Target, adenosylcobinamide kinase/adenosylcobinamide-phosphate guanylyltransferase from Eubacterium pyruvativorans: MIFIFGGAYQGKLEYALKRFRLEPSDAVCCDGEEVPPDLTEKKIICHFERLVLYCVKNGMDAPDYVRKLEKKLENRIVIMDDISRGVVPMDPLARRWREANGRVSCFLSSRASETVHVFCGLAETLGKDEEK

Starting design, a 94-residue minibinder: GETLYRAENVLELDAPPDAFVPLSLVDKNGNVVATLKKSDGSLYTSAELISLYKNDDIDSVVKETFKKDGLTVEKIIMGKIEDNIYSLSILARR

Predicted structure:
Amino acid sequence: MIFIFGGAYQGKLEYALKRFRLEPSDAVCCDGEEVPPDLTEKKIICHFERLVLYCVKNGMDAPDYVRKLEKKLENRIVIMDDISRGVVPMDPLARRWREANGRVSCFLSSRASETVHVFCGLAETLGKDEEK
Amino acid sequence: GETLYRAENVLELDAPPDAFVPLSLVDKNGNVVATLKKSDGSLYTSAELISLYKNDDIDSVVKETFKKDGLTVEKIIMGKIEDNIYSLSILARR
Repeated sequence: MIFIFGGAYQGKLEYALKRFRLEPSDAVCCDGEEVPPDLTEKKIICHFERLVLYCVKNGMDAPDYVRKLEKKLENRIVIMDDISRGVVPMDPLARRWREANGRVSCFLSSRASETVHVFCGLAETLGKDEEK
Repeated sequence: GETLYRAENVLELDAPPDAFVPLSLVDKNGNVVATLKKSDGSLYTSAELISLYKNDDIDSVVKETFKKDGLTVEKIIMGKIEDNIYSLSILARR
């Protein structure tokens, strides 16, 4: 699995489409309201933070849910917004989402063959930690 | 400018009025090189930054403020994530 992360609006999907020579139709995007029926059928899964949002809204343990998907995420590109920076949210749902998002992103980066950080259109491949 | 400095924050509109945002440009090692401050030296709140964005003032305020620190702002990305949550990213160089 390739993991691409960074803040919202950083150009992560555009980067993935260009680098891997894919089309928008090769992507499925999560919306936070349902699990897309084609989630594991597309090469790119975008807005993965909204799959986490779906889990939080439904009282599910998002890291557990994602861990159970791990094999189906093999050879896919997972794109996720990093929402963990800043002041701790007052809204309990936003707090739970941010905390769950942090745990899921940490898990995905630990399992990815390549992790890419995108900031303001600049992409940087992060080194794999082979000592873990 | 070959050295790039980055600031990133997720902002909540309904944050307490005393929840100040230390929006700081950092180098590759995480050292703070500048922090976005008002003219009186105080920090912005999340609500103030979001208000600047909604009024189309965020670009000019950020660029002019960091120019005083000898920094050129290359890019500002701000947008709504959810009803009460915004993202702000700043890329700058000396």

The site on the target comprised a loop at Gly7 to Gln10, a longer one from Asp82 to Asp91, helical residues including Arg50 and Trp97, and a hairpin around Phe119 and Cys120. The binder met it mainly with its first, fourth and fifth strands. Nothing was measured in a lab; every structure and effect described here was computed.

In terms of predicted binding, the first step, Asp14Ser, was an improvement over the starting design. This binder loop position had only grazed the target's Met90, and serine also brushed Pro89 and Asp91. A small, neutral side chain may sit more easily near that aspartate. The swap was carried forward.

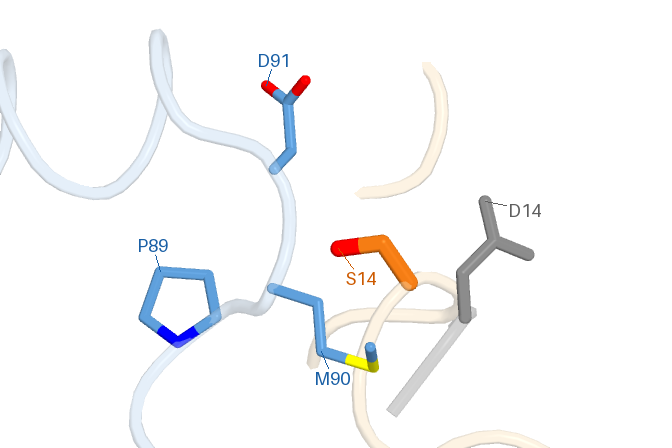
Asp14Ser beside the target's Pro89, Met90 and Asp91, with the old side chain gray, the new one orange and target residues blue. Only one of the repeated predictions is pictured each time, with dashes for its possible hydrogen bonds; the description keeps to bonds found in a majority of the models.

Relative to the running best, Ala15Trp/Ile85Arg was predicted to bind worse. The binder's new loop tryptophan rested on the target's Met90, while the fifth-strand arginine, like the isoleucine before it, made only glancing contact. Meanwhile the binder's Val10 lost its hold on the target's Ile83 and Arg85, suggesting that the first strand had shifted.

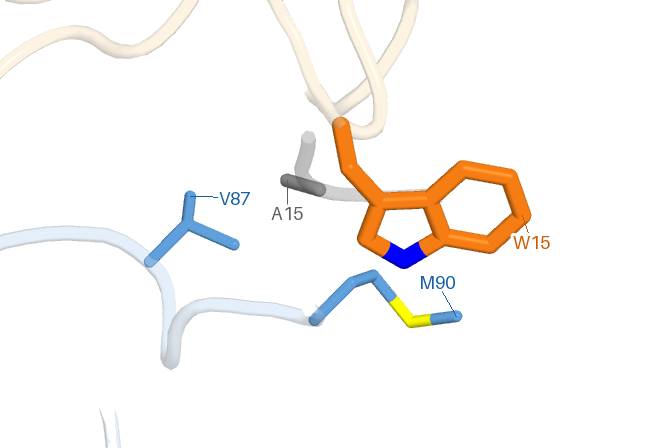
Ala15Trp with the target's Val87 and Met90.

With Ile77Gln/Gly79Val/Ile81Tyr introduced, binding was expected to weaken sharply. No reliable pose emerged. All three swaps lay on the fourth strand, where Ile77 had lain against the target's Tyr9 and Cys120, and Ile81 against its Ala8 and Trp97. Making one polar and the other bulkier may have spoiled that hydrophobic fit.

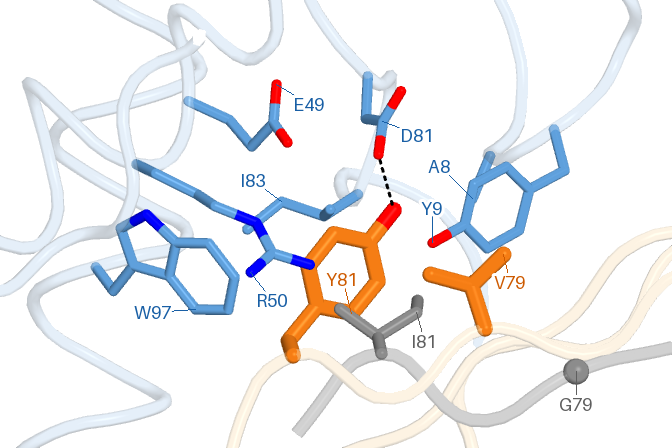
Ile81Tyr and Gly79Val near the target's Ala8, Tyr9, Arg50 and Trp97.

Ala7Ile/Glu8Lys rendered the binder far less potent in the prediction, with no dependable placement. The binder's Ala7 had merely skimmed the target's Phe119, but Glu8 had formed a salt bridge with its Arg85 and a hydrogen bond to its Gly7 backbone. Lysine plausibly turned that attraction into repulsion, though it was not tested alone.

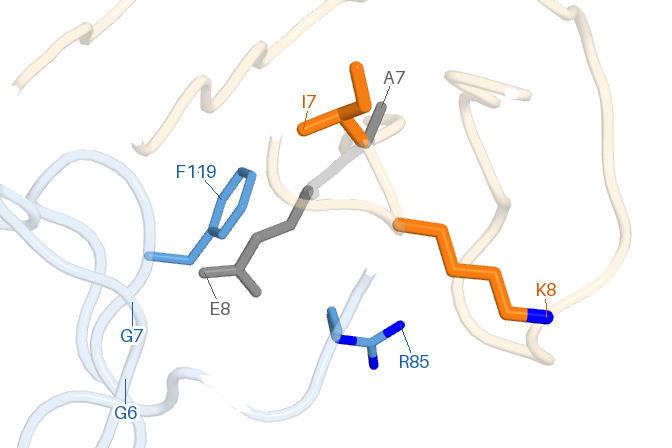
Glu8Lys and Ala7Ile laid onto the earlier pose, near the target's Gly7, Arg85 and Phe119.

The computed outcome of Val10Glu/Ala19Phe/Gly79Val was a large loss of binding. The binder's Val10 had nestled against the target's Ile83 and Arg85, pairing backbones with the latter, whereas the other two positions hardly reached the target. A charge in that snug spot was a likely culprit, but no credible complex remained to examine.

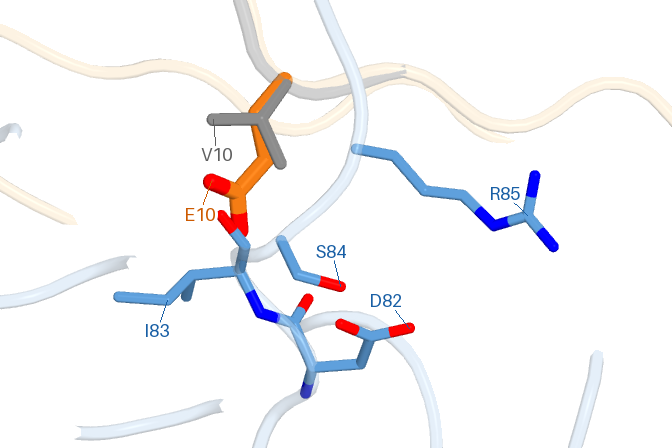
Val10Glu laid onto the earlier pose, near the target's Asp82, Ile83 and Arg85.

For modelled binding, Arg6Ile/Asn9Ala fell far behind the running best, leaving the pose uncertain. On the binder's first strand, Arg6 had lain against the target's Phe119, within reach of Glu124, while Asn9 only skirted its Arg85 to Val87. Isoleucine offered neither arginine's length nor its charge.

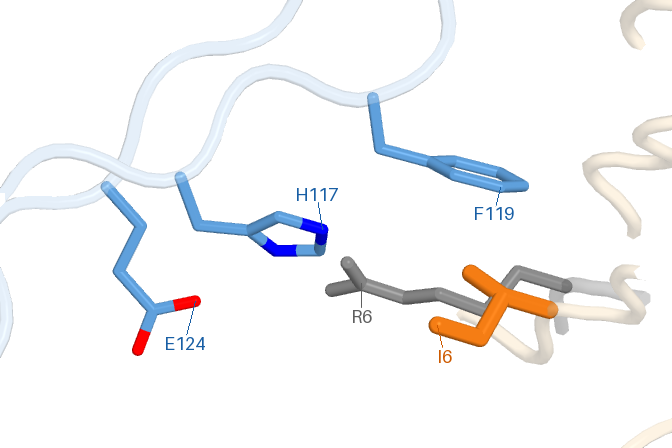
Arg6Ile with the target's His117, Phe119 and Glu124.

Compared with the running best, Ile77Phe was predicted to bind much worse. This single swap sufficed to leave the binder without a trustworthy pose. Phenylalanine is hydrophobic too, so the space between the target's Tyr9 and Cys120 probably needed isoleucine's shape as well as its nonpolar surface.

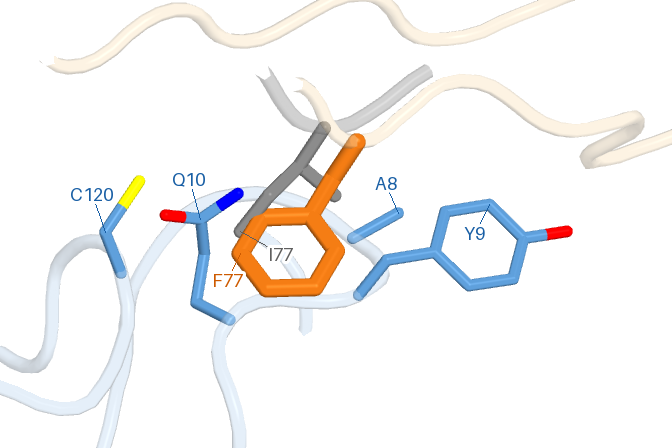
Ile77Phe with the target's Tyr9, Gln10 and Cys120.

When Glu8Arg/Leu91Gln was introduced, expected binding dropped steeply. The pair put a positive charge near the target's Arg85 and replaced a fifth-strand leucine that had covered its Phe119, Cys120 and Leu122 with a polar amide. Either could explain why the binder found no convincing placement.

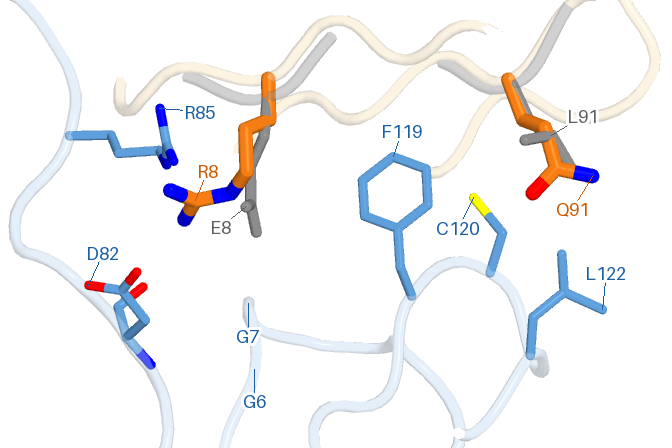
Glu8Arg and Leu91Gln laid onto the earlier pose, near the target's Arg85, Phe119, Cys120 and Leu122.

Asn9Ala/Ile90Asn left the binder less potent than the running best, as modelled. The alanine gave up Asn9's light touch on the target's loop, and the fifth-strand asparagine only brushed the target's Phe119 and Cys120. Such faint contacts explained little. A pose survived Asn9Ala here, which pointed to Arg6Ile as the larger problem in the earlier pair.

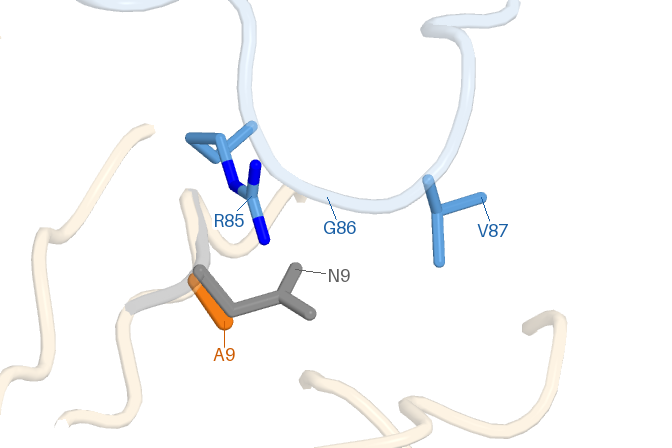
Asn9Ala with the target's Arg85, Gly86 and Val87.

The predicted outcome of Glu8Gln/Asn9Val/Gly79Val was a loss of binding. The binder's Gln8 still leaned on the target's Arg85 and Phe119, but without the salt bridge or the hydrogen bond to Gly7, and Val9 just grazed Arg85. The binder's Val79 gained contact with the target's Tyr9, yet its Lys80 lost a backbone hydrogen bond to that residue and its Ile81 left the target's Trp97. The added bulk may have nudged the fourth strand.

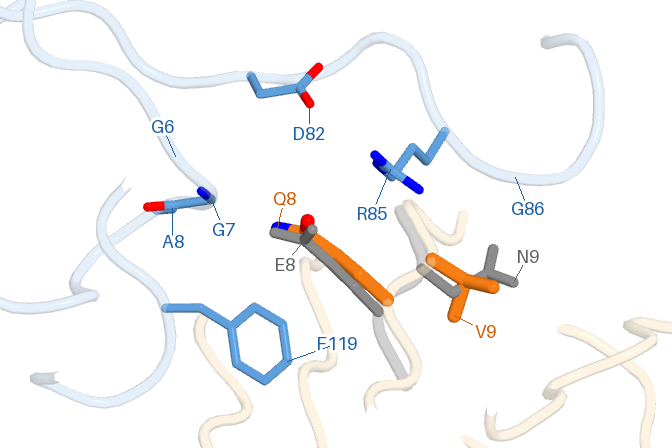
Glu8Gln and Asn9Val near the target's Gly7, Arg85, Gly86 and Phe119.

In computed binding, Leu4Tyr/Lys75Arg/Ile77Val was a step backward. The binder's Arg75 preserved lysine's contacts with the target's Cys120, while the loop tyrosine lost Leu4's faint touch on the target's Leu122. Valine at binder position 77 reached the target's Tyr9 but no longer Cys120, consistent with a need for isoleucine's extra carbon.

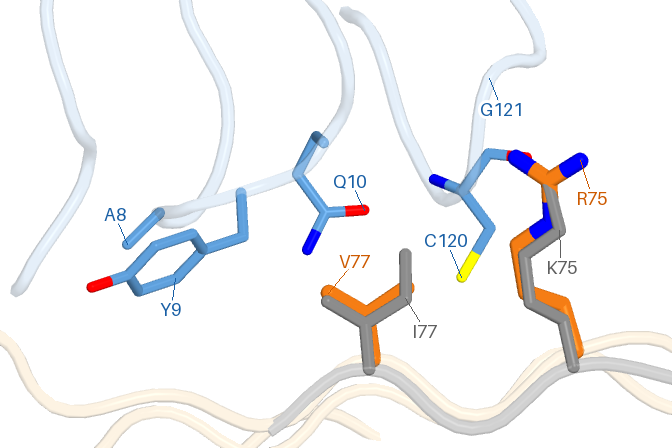
Ile77Val and Lys75Arg near the target's Tyr9, Gln10 and Cys120.

Against the running best, Ser14Tyr was expected to bind worse. The ring only skimmed the target's Met90, giving up serine's proximity to Pro89 and Asp91. Lacking a charge was apparently not enough here; small size also seemed to matter.

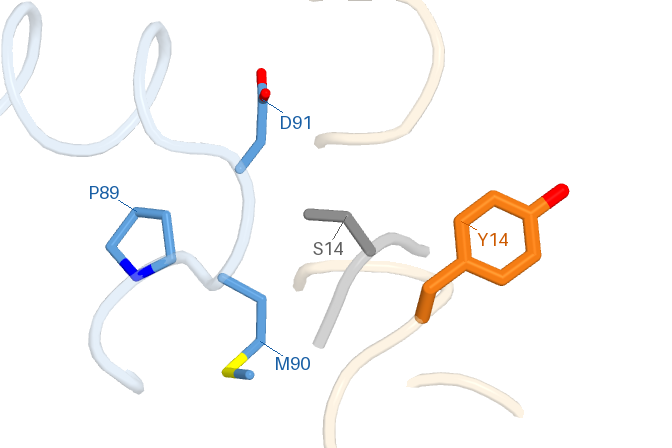
Ser14Tyr with the target's Pro89, Met90 and Asp91.

Introducing Ala19Glu/Ile81Val was predicted to weaken binding. The loop glutamate made firmer contact with the target's Val87, a nonpolar partner with little to offer a charge. The binder's Val81 kept its backbone hydrogen bond to the target's Arg50 but lost contact with Ala8 and Trp97, presumably for lack of reach.

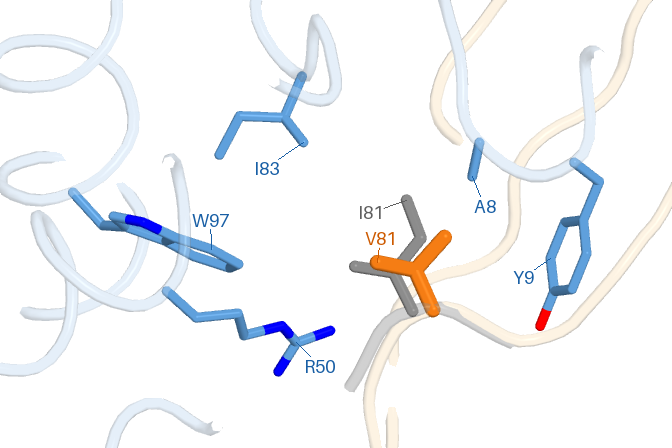
Ile81Val with the target's Ala8, Arg50, Ile83 and Trp97.

Glu12Tyr/Glu82Gln made the binder more potent in the prediction. Where Glu12 had rested on the target's Pro89, tyrosine also reached Ala94 and Arg98 and hydrogen-bonded to the Ile83 backbone, using both ring and hydroxyl. The binder's Gln82 traded a salt bridge with the target's Arg50 for a hydrogen bond. Around the target's Trp97, the binder's Ile85 moved in as positions 81 and 82 let go, and its Val10 lost the backbone pairing. Tyrosine's new contacts were the likelier benefit, though neither swap was isolated. Both were kept.

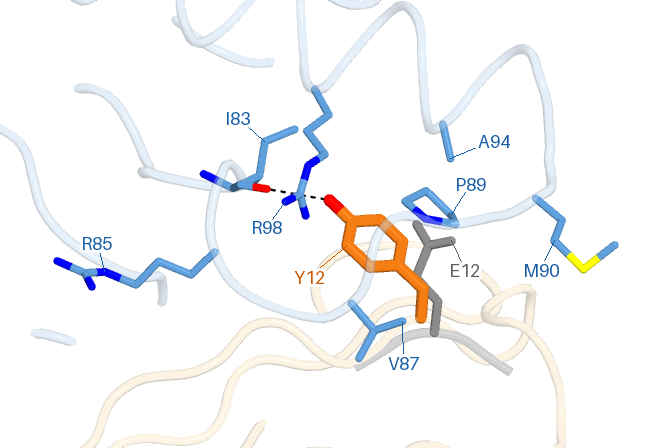
Glu12Tyr with the target's Ile83, Pro89, Ala94 and Arg98.

The modelled outcome of Glu8Tyr/Lys63Arg/Lys68Asp was a gain in binding. Tyrosine gave up the salt bridge with the target's Arg85, instead lying against Gly7, Asp82 and Arg85 and hydrogen-bonding to the Asp82 backbone. A neutral ring may suit this mix of charges while filling space that glutamine could not. The binder's Ile81 also regained the target's Trp97. The other swaps, on the binder's second helix, had no lasting target contact, but indirect effects could not be excluded. All three were carried forward.

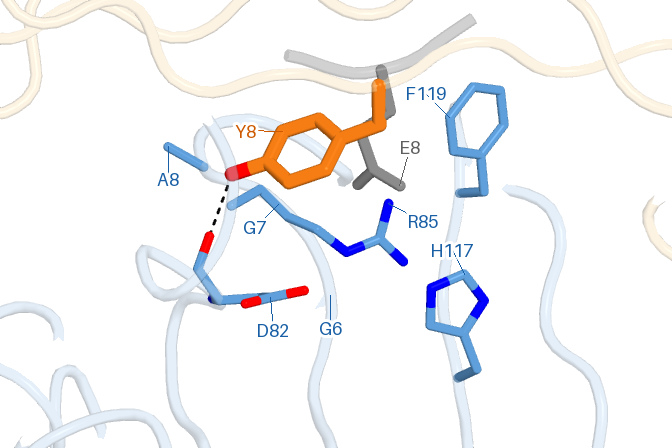
Glu8Tyr with the target's Gly7, Asp82, Arg85 and Phe119.

In terms of predicted binding, Asn9Tyr fell short of the running best. The binder's Asn9 had by then formed a hydrogen bond to the target's Gly86 backbone, which tyrosine replaced with simple contact. The binder's Val10 recovered its backbone pairing, but its Ile81 and Gln82 lost their bonds to the target's Arg50, and Ile81 left Trp97. The ring may have tilted the binder.

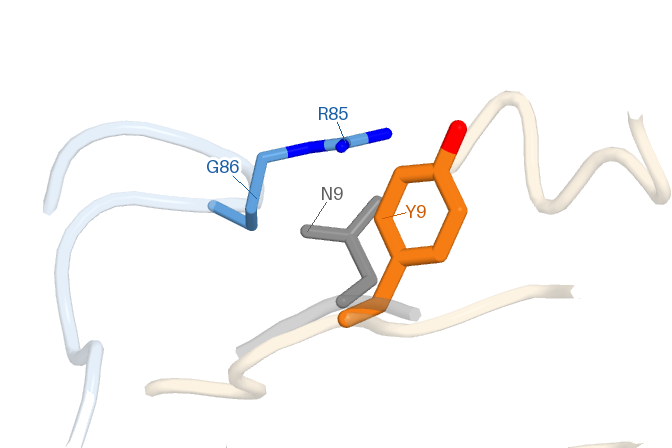
Asn9Tyr with the target's Arg85 and Gly86.

The best design overall carried Glu8Tyr/Glu12Tyr/Asp14Ser/Lys63Arg/Lys68Asp/Glu82Gln and was predicted to bind far better than the start, with a confidently modelled interface.

Final design: GETLYRAYNVLYLSAPPDAFVPLSLVDKNGNVVATLKKSDGSLYTSAELISLYKNDDIDSVVRETFKDDGLTVEKIIMGKIQDNIYSLSILARR

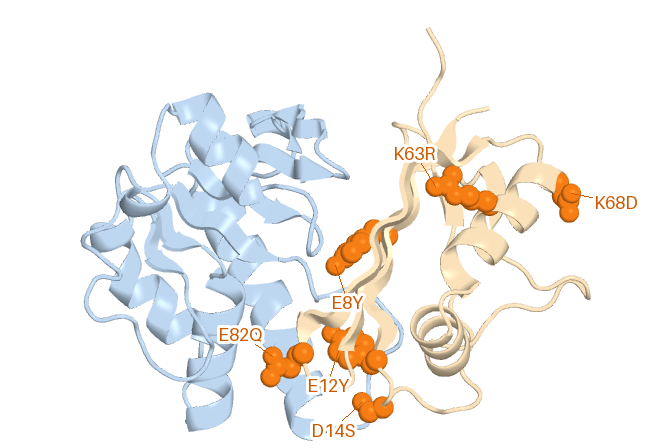
The final complex, with the target pale blue, the binder pale orange and side chains that differ from the start as orange spheres.

On the binder's first strand, the predictions favored tyrosines at 8 and 12, each combining ring contact with a hydrogen bond to the target's backbone. They also favored keeping Arg6 by the target's Phe119 and Glu124, Asn9 by its Gly86 and Val10 against its Ile83, with a small, neutral residue at loop position 14. The hydrophobic anchors were the binder's Ile77 between the target's Tyr9 and Cys120, Ile81 against its Ala8 and Trp97, and Leu91 over its Phe119 and Leu122. Glutamine at binder position 82 sufficed to engage the target's Arg50.

The clearest things to avoid, each tested alone, were aromatic rings at binder positions 9, 14 and 77. Combined swaps also argued, less firmly, against a positive charge at 8, polar residues at 10, 77 or 91, valine at 79, and resizing either isoleucine anchor.